# Shaping a minibinder for the ARMC9 CTLH-like domain-containing protein

A lone histidine stands at the start of a helix in this binding site, beside a stretch of hydrophobic side chains and near a pair of lysines. The target is the ARMC9 CTLH-like domain-containing protein from Strongyloidea, possibly just one domain of it, and the binder is a helical miniprotein of 94 residues. Every structure and binding effect here is computed, not measured.

Target sequence: MDSPHLFALYKVDKFVADSLSAVDNLDIDTLKSLWDLWKSKVFNSLSGENSRLTIVYETDMYRLYLVKCMENKRMDKCNQFFLKCAAQTQNNPAWTEWFAFPYHPKPEACQAFRKYYSHEWREIFVISLHNFVRVAVQSSPRSHLVQMVELLSEEGESMNSLDRSLGANFAMMNPFEDELMDDFAVIAQ

Starting binder: GGPGRRRVMAVLASNAQEALPLLGPVARRQARPEGPEAKRRRIERIAGQMADAAREDLDELFDRFDPDDPDRARLIEEGAAQVAEQVRELLRAL

The predicted pose of the binder on its target:
């Protein structure tokens, strides 16, 4: 992977895909861990309306999670959610109606819950989330580690250009990908 | 403390996961015919530079998420050392 733009686009696609996969697998630990990391790394640099949008998107993602739990008749997963995410849901008006959601006899007809059952809403939500995350990543400062790699790349390009002008030989190129970093896989595109 | 420290280390790990795969192609483009000692010196230089960057990242992360951690200085040096070792392992495999 040689392009920072392709890596940044891949990262956004992966975050959205991993969030939706965690929802589909009813895996709150993965979903919460992923969102907590991205809030700390990316969304924390946002201000004003974009900071409020982070709260809105996270809330809608967790509500979709609960809806998916009950579509699969997994009230135990809903209970797990409220235990693990209590800091976010307790004393929060956005969540007041949702504590009773697993016990609701017909939630798809209830005003508070019905939009999350809509195929159209779900499609728009994913597109909107992807666009929001893309903007957030573009606004996020790059880590000093990434900046150092970019600096090394710039120094290397200058040295290689000068060496070519002076007839210097270049070392053989070797691809290096997953073998060192099984947990650090970077998928191009 | 505990939760803040875990957040610092999780973000550092994510930053390293982002940066280290980019380093391989950069190092290959810089490589040239060299003896074993010259290669060792180049690896240590790059590992040192990446450790310095890790220290800067960690300093900012601790300021933000765990500013009063009594083990802060030790954890920064340990995190930088871990990044340096990951860099060495990556570059030795080239």
């Amino acid at each position: 992977m040689d392009s920072p733009h392709l890596f940044a686009l891949y990262k956004v696609d992966k975050f959205v895909a991993d969030s939706l996969s965690a929802v589909d697998n009813l895996d709150i630990d993965t979903l919460k861990s992923l969102w907590d990391l991205w809030k700390s790394k990316v969304f924390n640099s946002l201000s004003g309306e974009n900071s409020r949008l982070t709260i809105v998107y996270e809330t809608d993602m967790y509500r979709l999670y609960l809806v998916k739990c009950m579509e699969n008749k997994r009230m135990d997963k809903c209970n797990q959610f409220f235990l693990k995410c209590a800091a976010q849901t307790q004393n929060n008006p956005a969540w007041t109606e949702w504590f009773a959601f697993p016990y609701h006899p017909k939630p798809e007809a209830c005003q508070a819950f019905r939009k999350y059952y809509s195929h159209e809403w779900r499609e728009i939500f994913v597109i909107s989330l992807h666009n929001f995350v893309r903007v957030a990543v573009q606004s996020s400062p790059r880590s000093h580690l990434v900046q150092m790699v970019e600096l090394l790349s710039e120094e290397g390009e200058s040295m290689n250009s000068l060496d070519r002008s002076l007839g210097a030989n270049f070392a053989m190129m070797n691809p290096f990908e997953d073998e060192l970093m099984d947990d650090f896989a970077v998928i191009a595109q | 403390g505990g939760p803040g420290r875990r957040r610092v280390m999780a973000v550092l790990a994510s930053n390293a996961q982002e940066a280290l795969p980019l380093l391989g192609p950069v190092a290959r483009r810089q490589a040239r015919p060299e003896g074993p000692e010259a290669k060792r010196r180049r690896i240590e230089r790059i590992a040192g530079q990446m450790a310095d960057a890790a220290r800067e990242d960690l300093d900012e992360l601790f300021d933000r998420f765990d500013p009063d951690d009594p083990d802060r200085a030790r954890l920064i040096e340990e995190g930088a050392a871990q990044v340096a070792e990951q860099v060495r392992e990556l570059l030795r495999a080239l």

Each step makes one or more swaps in the binder and is judged against the baseline, the best design so far.

## E56L

Binder E56, on helix 2, touches and hydrogen-bonds to target H144. Does the binder bind better with E56L? No, predicted binding is about the same, so E56 stays. Leucine still rests against H144, suggesting that the hydrogen bond adds little.

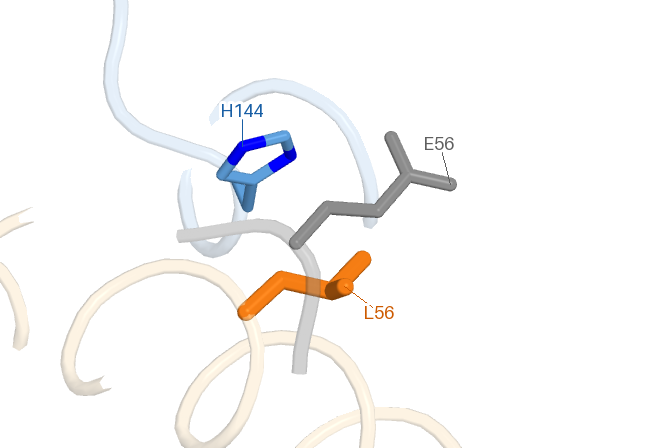
E56L beside target H144, with the old side chain gray, the new one orange and the target blue. In every panel, a dashed line is a polar contact in that particular model; the discussion ignores those that don't recur across predictions.

## L12D

Binder L12, on helix 1, grazes target L145. Does L12D make the binder less effective? Yes, far less, by prediction, and the swap is dropped. No reliable binding pose emerges. A charge may be costly near that hydrophobic surface, or may disturb the binder's own packing.

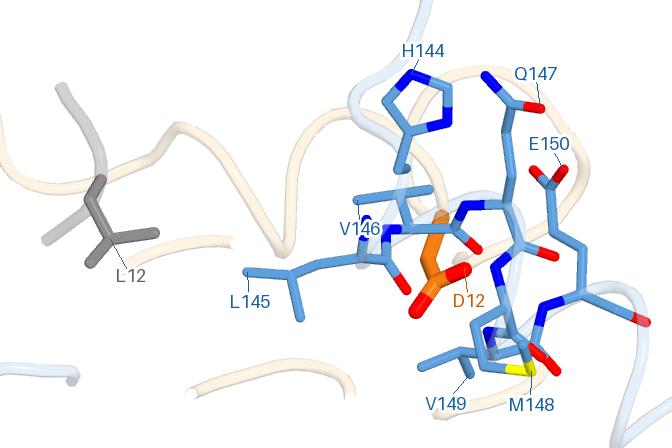
L12D overlaid on the earlier pose, with target residues H144 through E150.

## L22M and L23Q

On binder helix 1, L22 brushes target V149 and L23 rests against it. Would you expect L22M with L23Q to destabilise the complex? Yes, it is predicted to be greatly destabilised, and both leucines stay. The variant cannot be placed with confidence. Polar glutamine plausibly spoils a hydrophobic contact, but neither swap is tested alone.

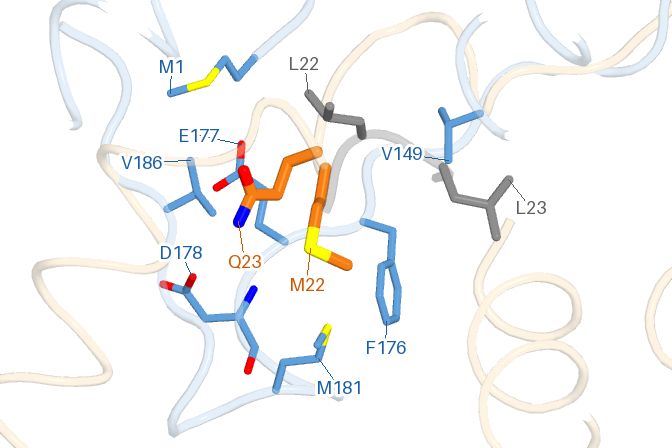
L22M and L23Q overlaid on the earlier pose, with target residues including V149.

## N15H and R64H

Binder N15, on helix 1, hydrogen-bonds to target K41 and touches S143, while binder R64, on helix 2, skims target S40 and N44. With N15H and R64H, is binding tightened or loosened? Greatly loosened in the model, so neither is kept.

H15 retains only the S143 contact, and H64 has no lasting partner. The pose shifts, parting binder R7 from target S40 and binder V11 from target K41. This wider disruption may explain the loss, though either swap could cause it.

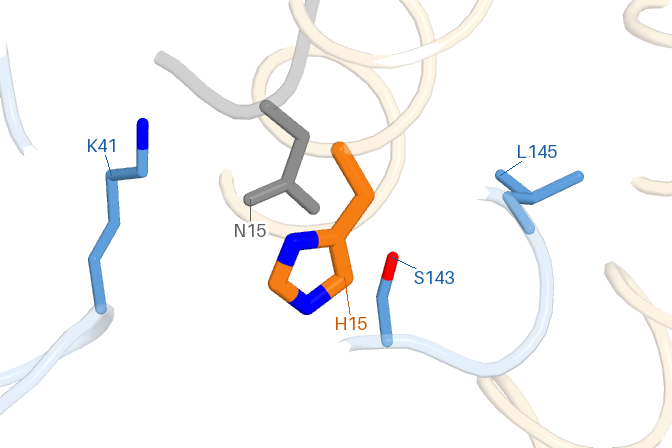
N15H with target K41, S143 and L145.

## A53S and D57W

On binder helix 2, A53 sits against target H144 and L145. Binder D57 hydrogen-bonds to the backbone of both and touches target S143 and H144. Is the A53S and D57W variant a tighter or a looser binder than the baseline? Far looser, as computed, and it is discarded.

No dependable pose is found. Aspartate suits the exposed backbone amides at the start of a helix, and bulky tryptophan cannot accept those hydrogen bonds. That is a likely cause, though the serine may contribute.

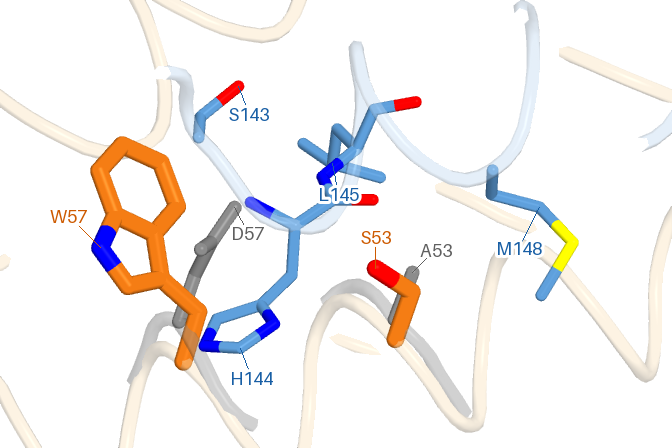
D57W and A53S overlaid on the earlier pose, with target S143, H144, L145 and M148.

## A10L and D57V

Binder A10, on helix 1, lightly touches target L37, while binder D57 holds the backbone of target H144 and L145. Does the binder do better with A10L and D57V? No, predicted binding is far worse, and the baseline stands.

The pose is again uncertain. Valine, like tryptophan, cannot replace aspartate's hydrogen bonds. Both results point toward D57, although each includes a second swap.

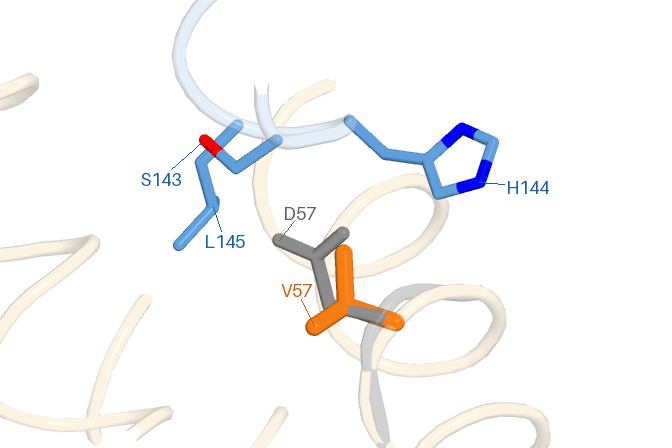
D57V overlaid on the earlier pose, with target S143, H144 and L145.

## E89Q

Binder E89, on helix 3, has no persistent target contact. Does E89Q render the binder less effective? No, it is predicted to be about equally effective, and E89 stays. The pose shifts, but glutamine also finds no partner, probably because this position lies outside the interface.

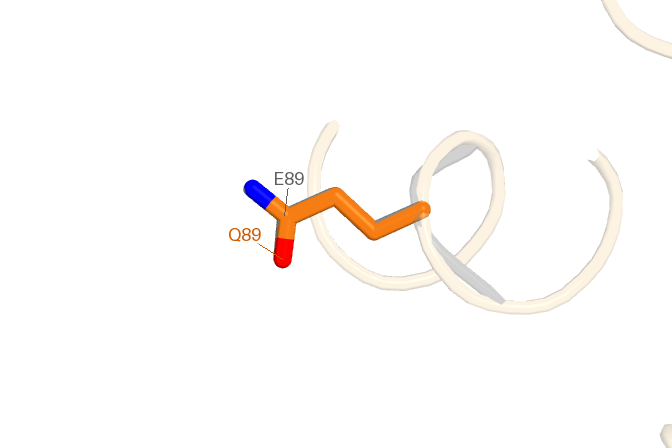
E89Q, with the old binder overlaid on the new pose and no target residue close enough to draw.

## A54Y

Binder A54, on helix 2, just reaches target L145. Would you expect A54Y to destabilise the complex? Yes, the modelled complex is less stable, so alanine stays. Tyrosine contacts target L145 and I187, and the pose shifts. The large ring may push the binder away from a better fit.

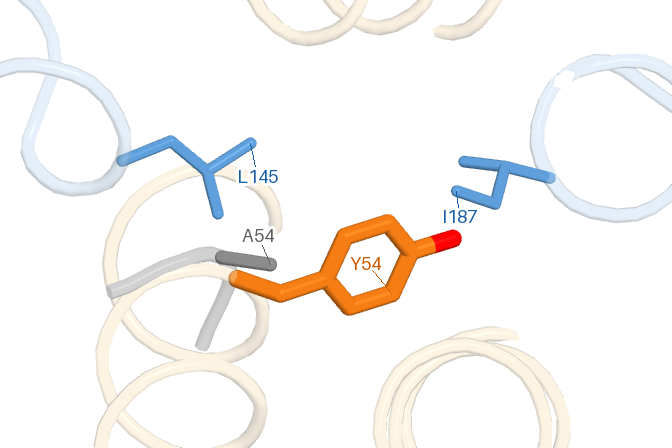
A54Y with target L145 and I187.

## E18Q

Binder E18, on helix 1, forms salt bridges with target K11 and K41 and lies against F7 and V146. With E18Q, is binding tightened or loosened? Sharply loosened, the prediction says, and the swap is rejected. No convincing pose remains. Glutamine is similar in size but neutral, which suggests that the lysines need a negative partner.

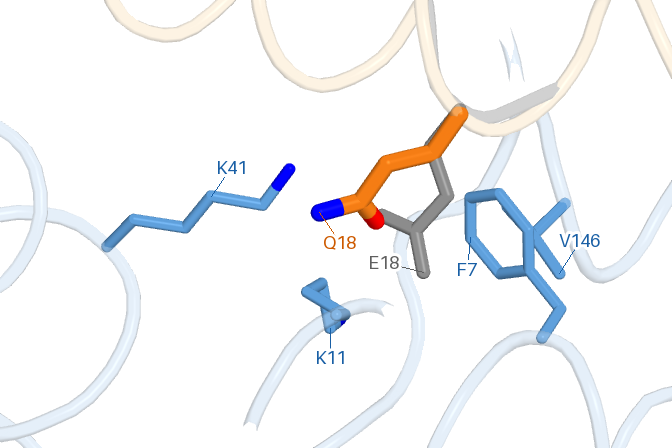
E18Q overlaid on the earlier pose, with target F7, K11, K41 and V146.

## E18A

Alanine now replaces binder E18, the partner of target K11 and K41. Is the E18A variant tighter or looser than the baseline? Far looser, by prediction, so E18 stays. This variant also lacks a trustworthy pose. Alanine and glutamine both remove the charge, making that the likely shared problem.

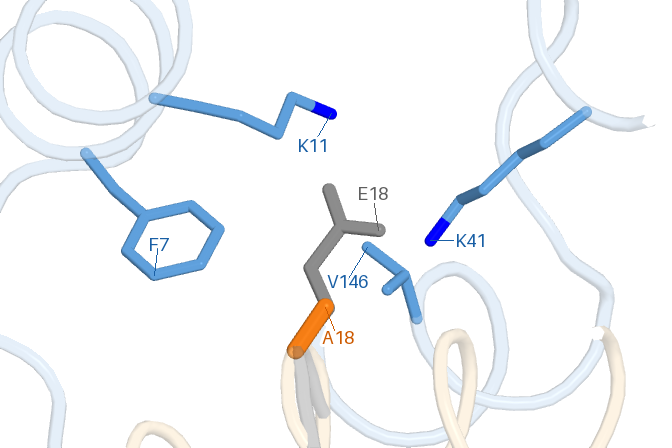
E18A overlaid on the earlier pose, with target F7, K11, K41 and V146.

## L22K and R29V

On helix 1, binder L22 grazes target V149, while binder R29 has a salt bridge with target E157 and a backbone hydrogen bond with N160. Does binding improve with L22K and R29V? No, it is predicted to worsen, and both are dropped.

K22 lies against V149, V29 only brushes N160, and binder R7 loses its hydrogen bond to target S40. Losing arginine's polar contacts may be responsible, but the swaps are not separated.

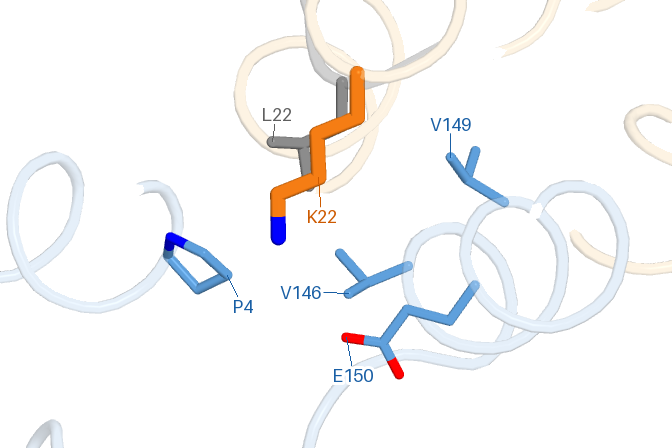
L22K near target P4, V146, V149 and E150, with the old binder overlaid on the new pose.

## Q49L and E56K

On helix 2, binder Q49 rests on target M148, and binder E56 hydrogen-bonds to target H144. Do Q49L and E56K render the binder less effective? No, it is predicted to be more effective, and this variant becomes the baseline.

L49 meets M148, and K56 touches H144 without the hydrogen bond. The pose shifts, and binder R64 settles against target N44. Leucine plausibly suits methionine's nonpolar side chain better than glutamine does, but the credit belongs to the pair.

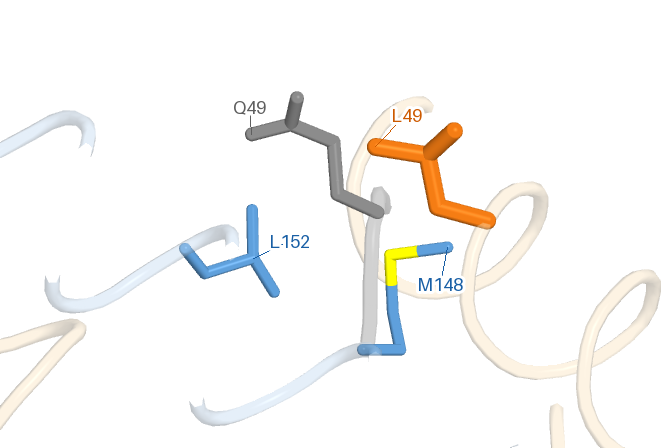
Q49L with target M148 and L152.

## E18D

Binder E18 bridges target K11 and K41 and touches F7 and V146. Would you expect E18D to destabilise the complex? No, it is predicted to be stabilised, and D18 joins the baseline.

Aspartate keeps both salt bridges and nestles against F7 and K11, leaving V146. Binder S14 gains packing and a backbone hydrogen bond with target K41, while binder N15 loses its bond to that lysine. Unlike glutamine and alanine, aspartate preserves the charge, and its shorter reach may allow a snugger fit.

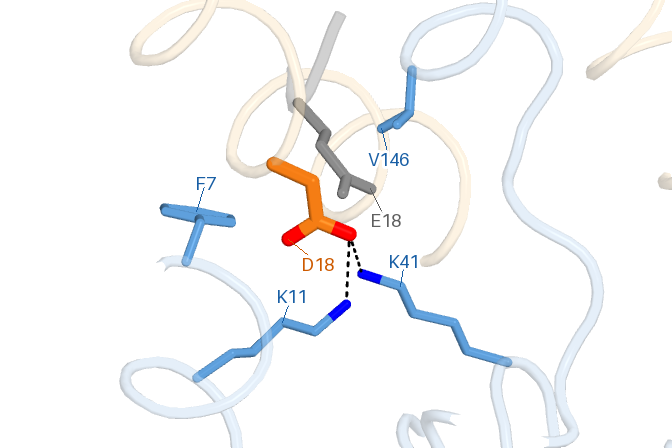
E18D with target F7, K11, K41 and V146.

## N15L

Binder N15 now touches only target S143. With N15L, is binding tightened or loosened? Seemingly neither in the model, so N15 stays. Leucine contacts target K41 and S143, and binder M50 reaches target L145, but binder S14 loses its backbone bond to K41. These changes may cancel out.

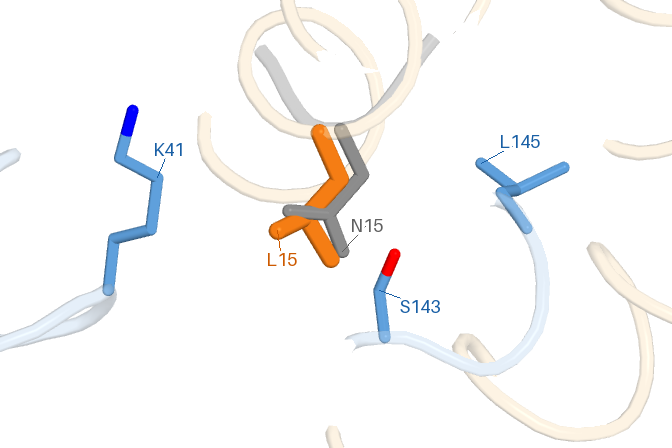
N15L with target K41, S143 and L145.

## R64E

In this baseline, binder R64 only skims target S40 and N44. Is the R64E variant tighter or looser? Neither; predicted affinity roughly matches the baseline, which stands. Glutamate hydrogen-bonds to N44, and binder R32 gains a salt bridge with target D163. The contacts do not explain why no benefit follows.

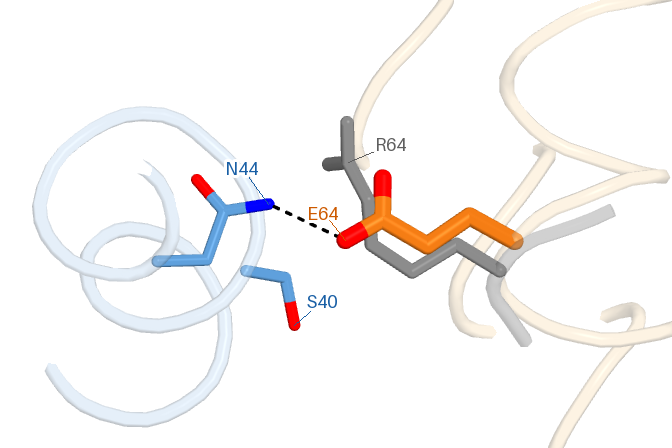
R64E with target S40 and N44.

## P21E

Binder P21, on helix 1, makes no lasting target contact. Does the binder bind better with P21E? Yes, predicted binding improves, and E21 is carried forward.

Glutamate lies against target F7 and forms a salt bridge with K11. As the pose shifts, binder L22 settles on target V149, and binder loop residue R32 bonds with target N160 and D163. Binder S14, D18 and A19 each give up a contact, with target K41, K11 and V146 respectively. The added acid probably helps, and removing proline may also favor the helix.

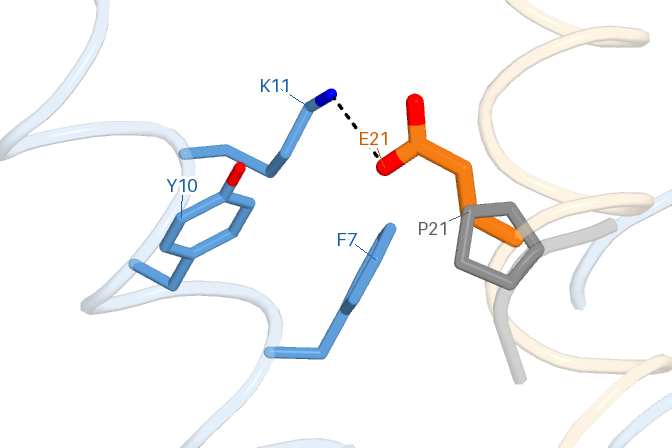
P21E with target F7, Y10 and K11.

## V26K

Binder V26, on helix 1, rests against target S153. Does V26K make the binder less effective? No, it is computed to be about as effective, and valine stays. The pose shifts, and lysine touches target D2 and S153 without forming a salt bridge. This polar edge seems to tolerate either residue.

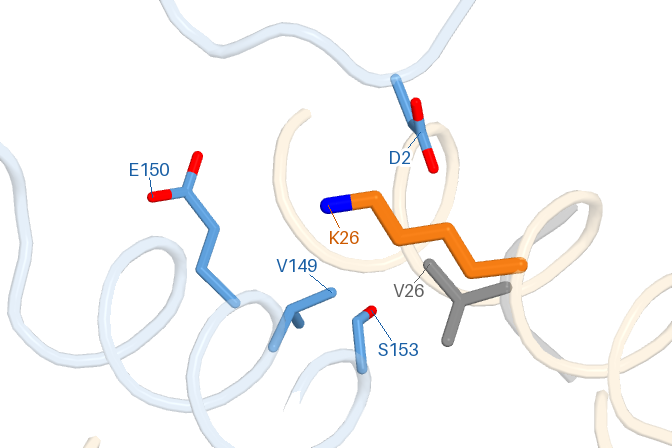
V26K near target D2, V149, E150 and S153, with the old binder overlaid on the new pose.

## E60A

Binder E60, on helix 2, hydrogen-bonds to target H144. Would you expect E60A to destabilise the complex? No, predicted stability stays about the same, and the baseline is unchanged. Alanine makes no sustained contact, so this bond to the histidine appears dispensable.

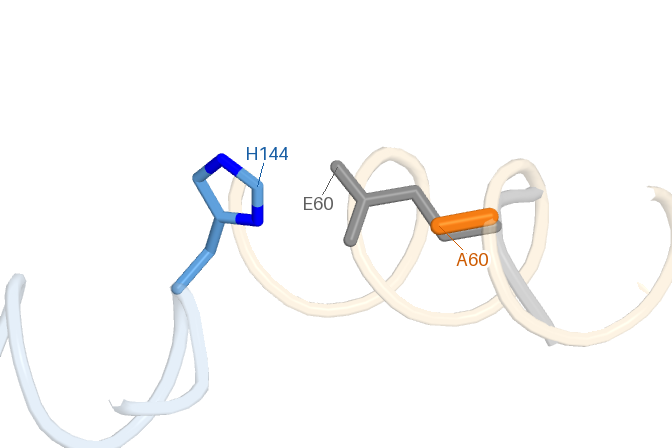
E60A with target H144.

## What this target wants from a binder

The best design carries E18D, P21E, Q49L and E56K. It is predicted to bind far better than the start, with a confidently modelled interface.

Final binder: GGPGRRRVMAVLASNAQDALELLGPVARRQARPEGPEAKRRRIERIAGLMADAARKDLDELFDRFDPDDPDRARLIEEGAAQVAEQVRELLRAL

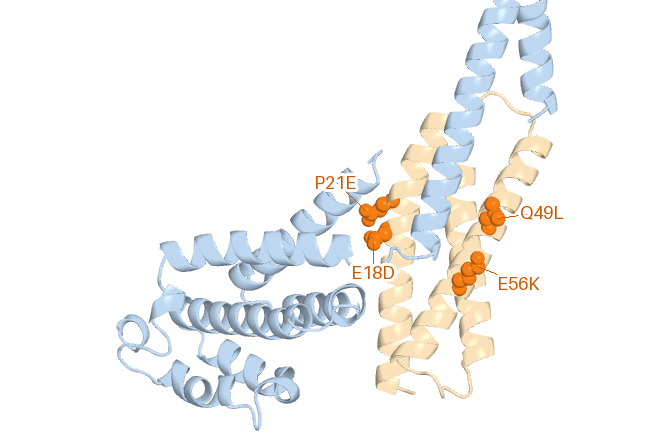
The final complex, with the target pale blue, the binder pale orange and the side chains that differ from the start as orange spheres.

The predictions most clearly favor an acid at binder position 18, facing target K11 and K41, with aspartate ahead of glutamate. They also favor glutamate at 21, beside target F7 and K11. Binder D57 appears to anchor the backbone of target H144 and L145, though that evidence comes from paired swaps.

Along target L145, M148 and V149, the favored designs present nonpolar side chains: binder L12, L22, L23 and M50, with small alanines at 53 and 54. Leucine at 49 is favored together with lysine at 56. Binder positions 15, 26, 56, 60, 64 and 89 each tolerate the single swap tried, without gain.

The predictions argue against neutralising position 18, putting an acid at 12 or placing a large ring at 54. Less directly, they warn against giving up D57, the hydrophobic contact of L23 or the polar contacts of R29.